# Tuning a nanobody against a Micrococcus I36 protein

The target is a peptidase inhibitor family I36 protein from Micrococcus.

Target sequence: MSLSKRIFAGAVTLSLLGGGVAAAQAASPTLCPSNRVCLFDHQDYVGLLGYRQGGGGLVNISSGANDKMSSWSNKTGSHGAWYANQNGGGGCYTMHPNTNNRYVGILFNDQASSWRTDRSC

Starting nanobody: QVQLVESGGGLVQAGGSLRLSCAASGRTSGQLPMGWFRQAPGKEREFVAAISSRRGYTYYADSVKGRFTISRDNAKNTVYLQMNSLKPEDTAVYYCAAILKYTEYITSPSGWDYWGQGTQVTVSS

Structure prediction before any mutation:
Amino acid sequence: MSLSKRIFAGAVTLSLLGGGVAAAQAASPTLCPSNRVCLFDHQDYVGLLGYRQGGGGLVNISSGANDKMSSWSNKTGSHGAWYANQNGGGGCYTMHPNTNNRYVGILFNDQASSWRTDRSC
Amino acid sequence: QVQLVESGGGLVQAGGSLRLSCAASGRTSGQLPMGWFRQAPGKEREFVAAISSRRGYTYYADSVKGRFTISRDNAKNTVYLQMNSLKPEDTAVYYCAAILKYTEYITSPSGWDYWGQGTQVTVSS
Repeated sequence: MSLSKRIFAGAVTLSLLGGGVAAAQAASPTLCPSNRVCLFDHQDYVGLLGYRQGGGGLVNISSGANDKMSSWSNKTGSHGAWYANQNGGGGCYTMHPNTNNRYVGILFNDQASSWRTDRSC
Repeated sequence: QVQLVESGGGLVQAGGSLRLSCAASGRTSGQLPMGWFRQAPGKEREFVAAISSRRGYTYYADSVKGRFTISRDNAKNTVYLQMNSLKPEDTAVYYCAAILKYTEYITSPSGWDYWGQGTQVTVSS
């Protein structure tokens, strides 16, 4: 269904659809392997910190990568979550299947301390 | 669940200062992004300031930059709003708030999950 106003360039990105179509990024980050959930140190998928398969339970992020995440990519069909504190503590933030987040935002930046790839919050 | 209790409001002359406190309790309360909104009579609730949970990154509405400072003491699960150079237009009920679910819309009240009951700030001319 097209909008009655026939919005061209904006309409391509202004879909009124909920769910996965609106969440899709223009391009998947190349450093994140297929069927993995990846965390990145900087915005725009720069500085790969690590990755996991879907279906993984809660683990703490290593001391070298802790408190550094600024972007993430979930190339799996599973929900994941990252947490502000170790051991699943603090705020919980869902990483939806087949979505990317180029910048988690100033209130959430540099906080990730634990994560899982087997379910949402 | 998170409970937020504001304090420190009151009457102050223009040019004066006040410090608001927001004590947080409950599960995960000290590990959430927190902030302040305000609502003047007849107006919509508007964003004032926010602070991240551990790194202490801050974000301010343009109308308060340079006059207000948000800070937190995670050991006490408390967030503060130091308000300097107060103006009559700062008169409002000030609400503490916290984010549980991720949002890109940090200046919108709808992006915030927990709210205090508010504390009145009145700035006389």

The target's site consists mostly of loops, including Asp67, Ala84, Asn85, Gly90, Gly91 and the stretch from Ile106 to Gln111. Strands contribute Trp82, Cys92, Tyr93 and Ser113. Numbering is sequential along each chain and follows no antibody scheme.

All structures and effects on binding described here are computed, not measured in a laboratory. Each trial makes one substitution in the running best, initially the starting nanobody, and only improvements are carried forward.

## Y57W

Binder Tyr57, in CDR2, lies against target Ile106, Asn109 and Asp110 and hydrogen-bonds to Asp110. How does tryptophan fare here?

Predicted affinity is lower. Trp57 still contacts target Ile106 and Asp110, but bonds to the Asn109 backbone instead. Losing the tyrosine hydroxyl may matter, though contacts from binder Gln31 and Tyr102 also disappear.

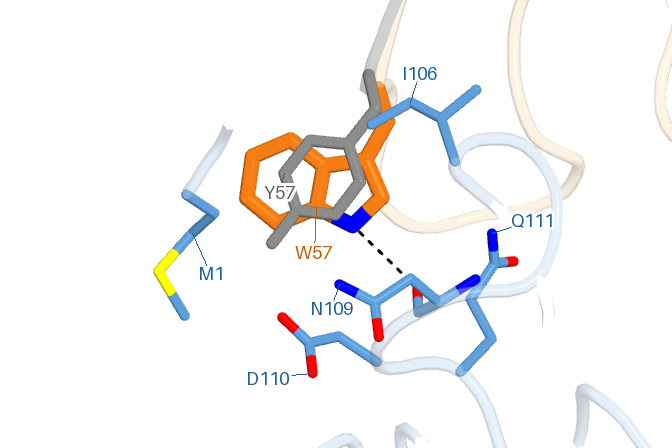
Y57W near target Ile106, Asn109 and Asp110, with the old side chain gray, the new one orange and target residues blue. The close-ups each come from a single predicted structure, whose polar contacts are dashed; the description keeps to bonds found in a majority of the models.

## Q31S

In CDR1, binder Gln31 rests against target Asn85 and Gly90. What happens when it becomes serine?

Predicted affinity is about the same. The shorter Ser31 only grazes the target, suggesting that the glutamine's packing adds little.

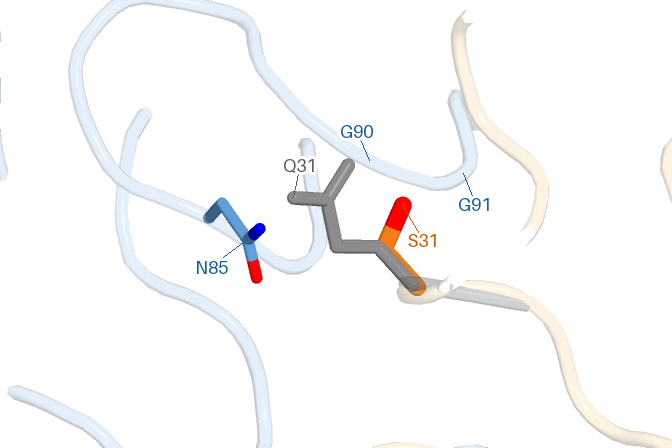
Q31S with target Asn85, Gly90 and Gly91.

## T103I

Binder Thr103, in CDR3, just brushes target Phe108. What does isoleucine do?

It gives far lower predicted affinity. Ile103 adds no real packing, while binder Gln31 loses its packing and binder Tyr102 its hydrogen bond to target Asn101. A larger, nonpolar side chain may shift how the loops sit.

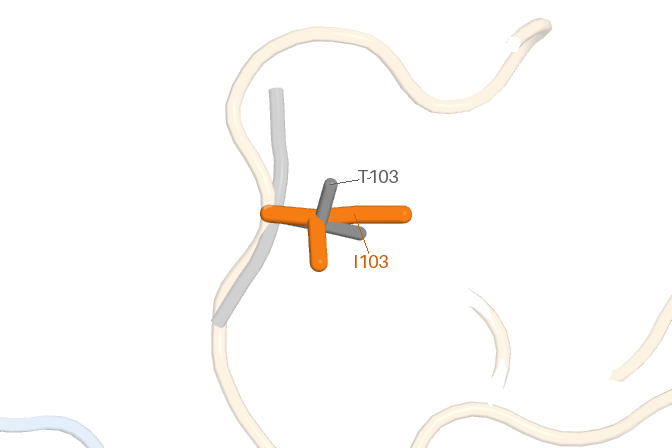
T103I, with no target residue near enough to draw.

## R54S

Binder Arg54, in CDR2, forms a salt bridge with target Asp67 and hydrogen bonds with Ala84, Gln111 and Ser113. How does serine compare?

Predicted affinity comes out lower. Ser54 keeps only faint contact with target Gln111, probably because it lacks the reach and charge to sustain this polar network.

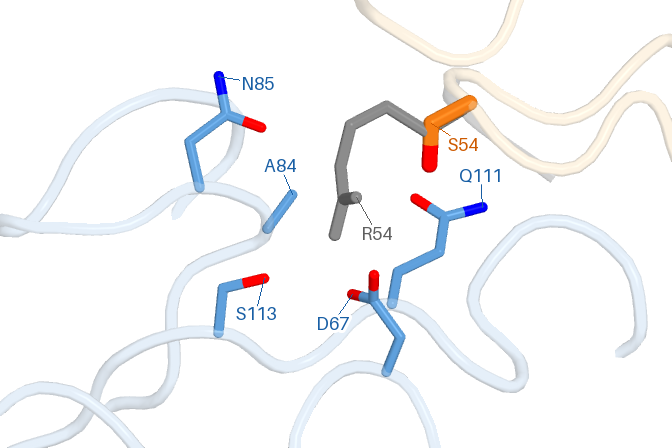
R54S with target Asp67, Ala84, Gln111 and Ser113.

## S52A

In CDR2, binder Ser52 touches target Leu107 and hydrogen-bonds to Gln111. What follows when alanine removes its hydroxyl?

Predicted affinity hardly moves. Ala52 still meets target Leu107, and the lost hydrogen bond appears dispensable.

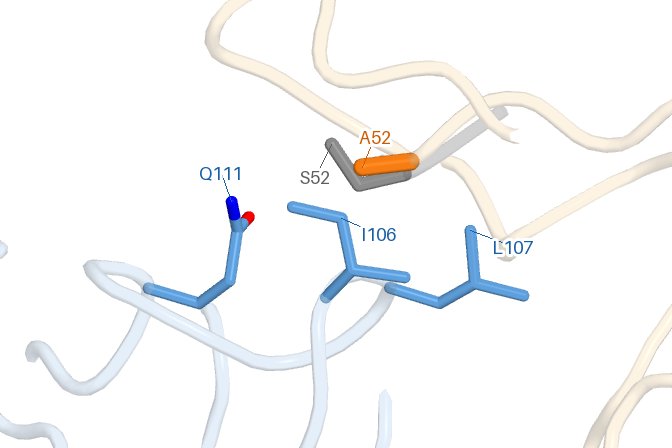
S52A with target Ile106, Leu107 and Gln111.

## A50F

Binder Ala50, in CDR2, sits against target Leu107. What is the effect of phenylalanine?

Predicted affinity is far lower. The nanobody cannot be placed reliably, so its new contacts are unknown. The ring may be too bulky for the space beside target Leu107.

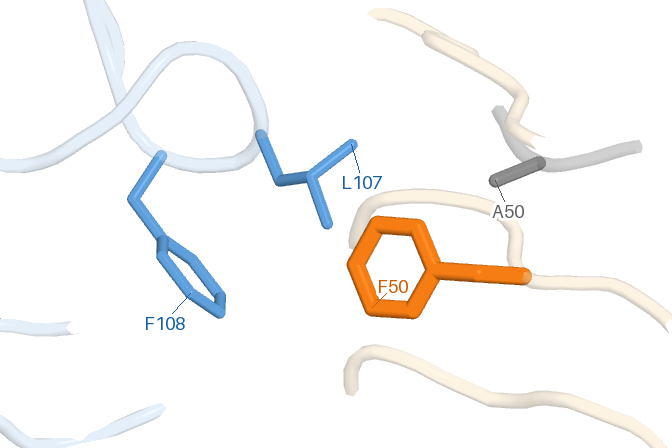
A50F with target Leu107 and Phe108.

## A50G

What if binder Ala50 becomes glycine, removing the methyl group beside target Leu107?

Predicted affinity is higher, and A50G joins the running best. Gly50 scarcely touches target Leu107, but binder Tyr59 now meets target Ile106. The extra room may let the target loop settle more snugly.

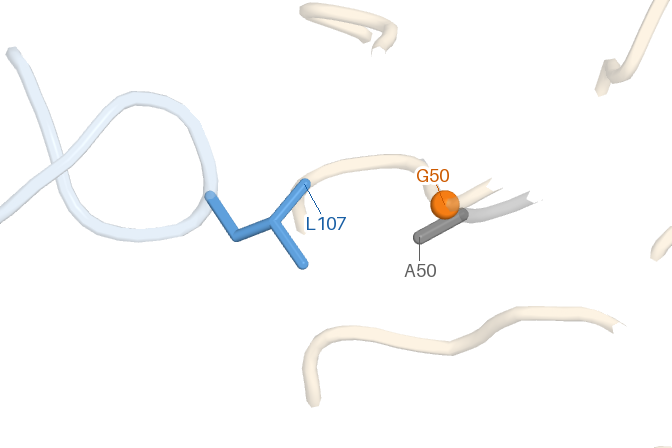
A50G with target Leu107.

## Y102P

In CDR3, binder Tyr102 contacts target Val104 and Phe108 and hydrogen-bonds to Asn101 and the Val104 backbone. How does proline fare?

The result is far lower predicted affinity. Pro102 touches target Tyr93, Val104 and Phe108 but makes neither bond. Binder Arg55 and Glu104 gain salt bridges, while binder Arg55 and Tyr57 lose packing. The new contacts apparently cannot make up for replacing an aromatic ring and constraining the backbone.

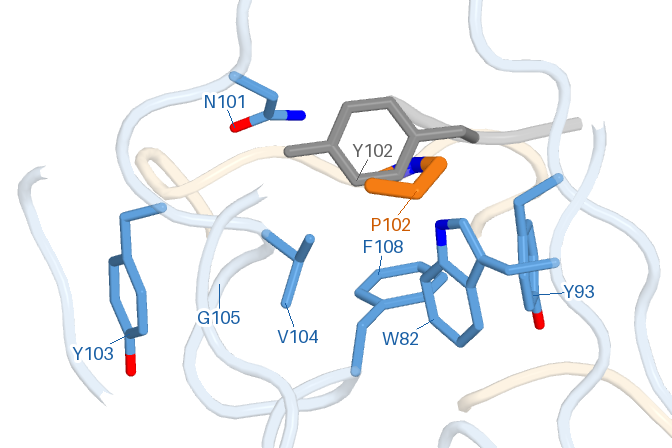
Y102P with target Tyr93, Asn101, Val104 and Phe108.

## R54S alongside Gly50

Binder Arg54 now bonds to target Asn85 as well as Asp67, Ala84, Gln111 and Ser113. What does serine do in this setting?

Predicted affinity is again lower. Ser54 retains only a hydrogen bond from its backbone to target Gln111, which points to the arginine side chain as the useful part.

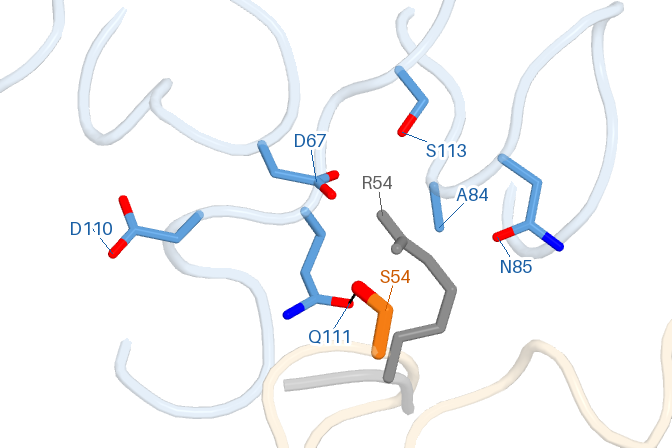
R54S with target Asp67, Asn85, Gln111 and Ser113.

## I99A

Binder Ile99, in CDR3, leans on target Phe108. What comes of shortening it to alanine?

Predicted affinity ends up far lower. Ala99 only skims target Tyr93 and Phe108, and binder Tyr102 loses its bonds to target Asn101 and Val104. Isoleucine likely both covers the phenylalanine ring and supports CDR3.

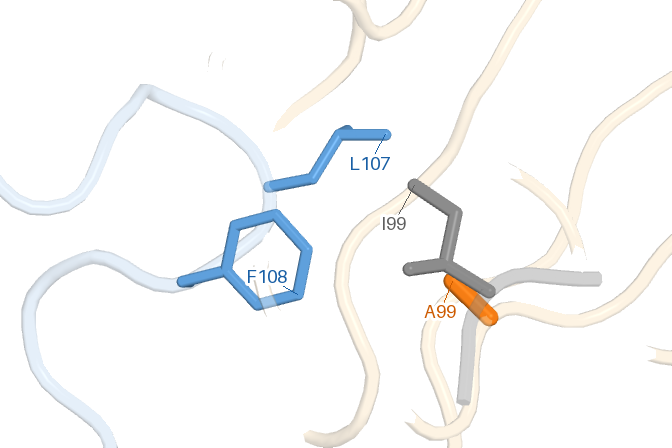
I99A with target Leu107 and Phe108.

## T103S

Binder Thr103 still makes only glancing contact with target Phe108. How does serine compare?

Serine gives higher predicted affinity, so T103S is carried forward with A50G. Ser103 itself only brushes target Tyr93 and Phe108. However, binder Leu100 gains a backbone hydrogen bond with target Cys92, and binder Tyr102 now packs against target Trp82 and Gly91. Removing a methyl group may let CDR3 reseat, outweighing hydrogen bonds lost by binder Arg54 and Tyr102.

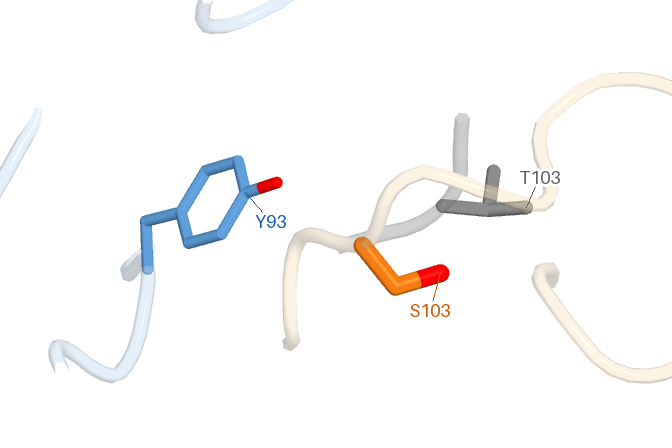
T103S with target Tyr93.

## I51L

In CDR2, binder Ile51 hardly reaches target Leu107. What does its isomer leucine do?

Predicted affinity is essentially unchanged. Leu51 stays equally peripheral, which may explain the tolerance, although binder Tyr102 picks up contact with target Ala84.

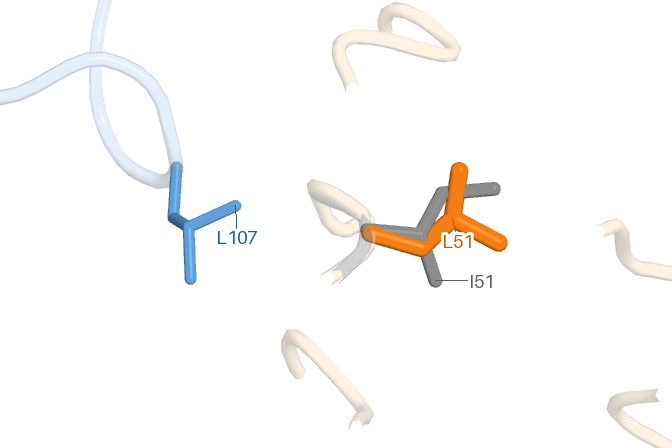
I51L with target Leu107.

## S103I

Binder Ser103 lightly touches target Tyr93 and Phe108. What happens with isoleucine?

Predicted affinity is far lower. Ile103 merely grazes target Phe108. Although other contacts appear, binder Leu100 loses its bond to target Cys92, and binder Tyr102 leaves target Trp82 and Gly91. With serine ahead of threonine and isoleucine well behind, loop seating seems to favor a small side chain here.

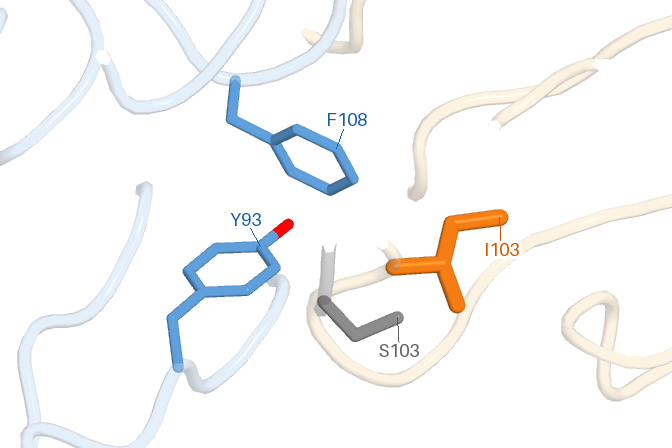
S103I with target Tyr93 and Phe108.

## L100R

Binder Leu100, in CDR3, shares a backbone-to-backbone hydrogen bond with target Cys92. How does arginine fare?

There is little change in predicted affinity. Arg100 keeps the bond, presumably because it requires no particular side chain.

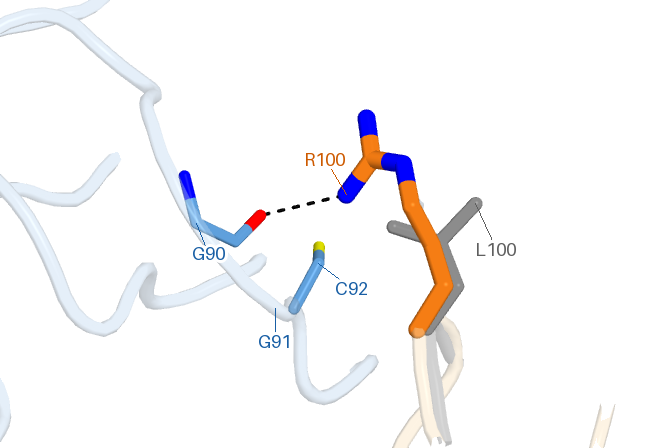
L100R with target Gly90, Gly91 and Cys92.

## S53G

In CDR2, binder Ser53 hydrogen-bonds to target Gln111. What if glycine replaces it?

Predicted affinity stays about level. Gly53 loses the bond and only skims target Leu107 and Gln111. Such a bond may be worth little when water can take its place.

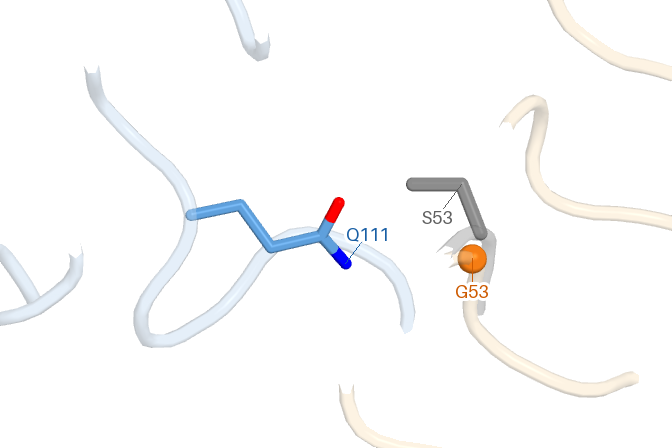
S53G with target Gln111.

## Y59E

Binder Tyr59, in CDR2, rests on target Ile106. What is the effect of glutamate?

Predicted affinity is much as before. Glu59 still contacts target Ile106, and binder Arg55 and Tyr102 gain some packing, so the aromatic ring seems unnecessary.

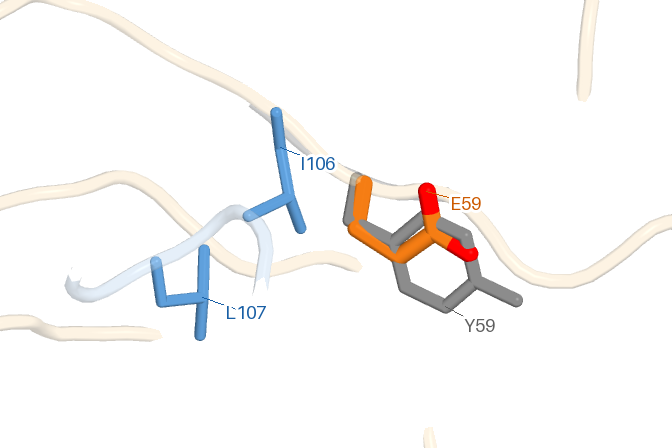
Y59E with target Ile106 and Leu107.

## G50S

Binder Gly50 makes minimal contact with target Leu107. How does serine compare?

It leaves predicted affinity lower. Ser50 presses against target Leu107, as alanine does. Since every side chain tried here trails glycine, this contact probably reflects crowding.

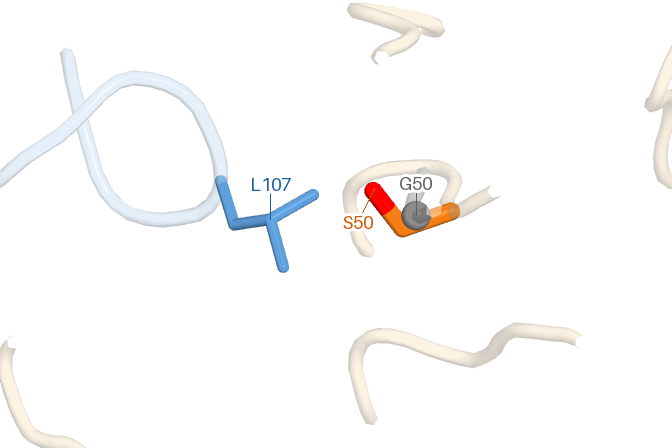
G50S with target Leu107.

## I106K

The binder's own Ile106, in CDR3, packs against target Leu107 and Phe108. What does lysine do there?

Predicted affinity is far lower, and no reliable binding arrangement emerges. A likely reason is the cost of burying a charge against nonpolar side chains.

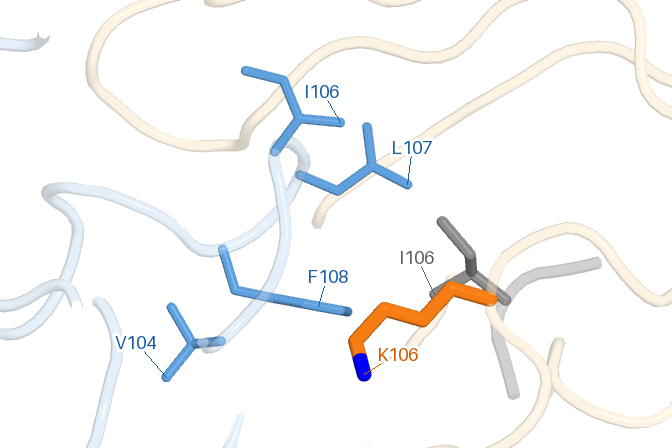
Binder substitution I106K with target Val104, Ile106, Leu107 and Phe108.

## The design with A50G and T103S

The overall best carries A50G and T103S. Its predicted affinity is higher than the starting nanobody's, and its interface is modelled with confidence.

Final sequence: QVQLVESGGGLVQAGGSLRLSCAASGRTSGQLPMGWFRQAPGKEREFVAGISSRRGYTYYADSVKGRFTISRDNAKNTVYLQMNSLKPEDTAVYYCAAILKYSEYITSPSGWDYWGQGTQVTVSS

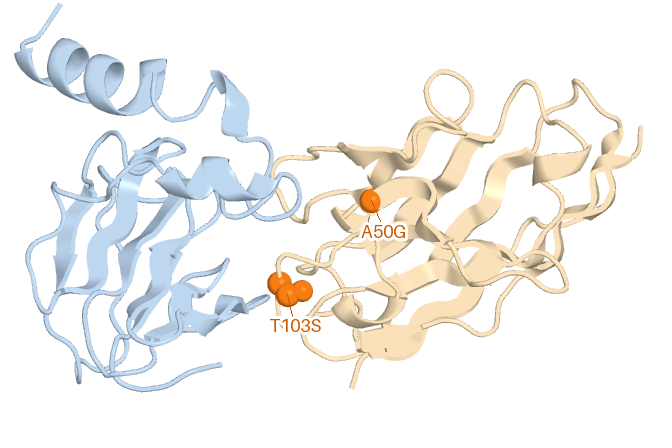
The final complex, with the target pale blue, the binder pale orange and the A50G and T103S changes as orange spheres.

## What this target wants from a binder

The predictions favor nonpolar cover for target Leu107 and Phe108, supplied by binder Ile99 and Ile106 along with the untested Pro33 and Trp112. They also favor a long, positive side chain at binder position 54 to reach target Asp67 and its polar neighbors. Tyrosine suits binder position 57, beside target Asp110, and position 102, against target Trp82, Tyr93 and Phe108.

Small residues do best at binder positions 50 and 103, where glycine and serine seem to let neighboring residues fit better. Binder positions 31, 51, 52, 53, 59 and 100 tolerate the substitutions tried, so not every modelled contact is essential.

The predictions argue against adding bulk at binder positions 50, 57 or 103, shortening Arg54 or Ile99, putting proline at 102, or placing lysine at 106 against the target's nonpolar patch.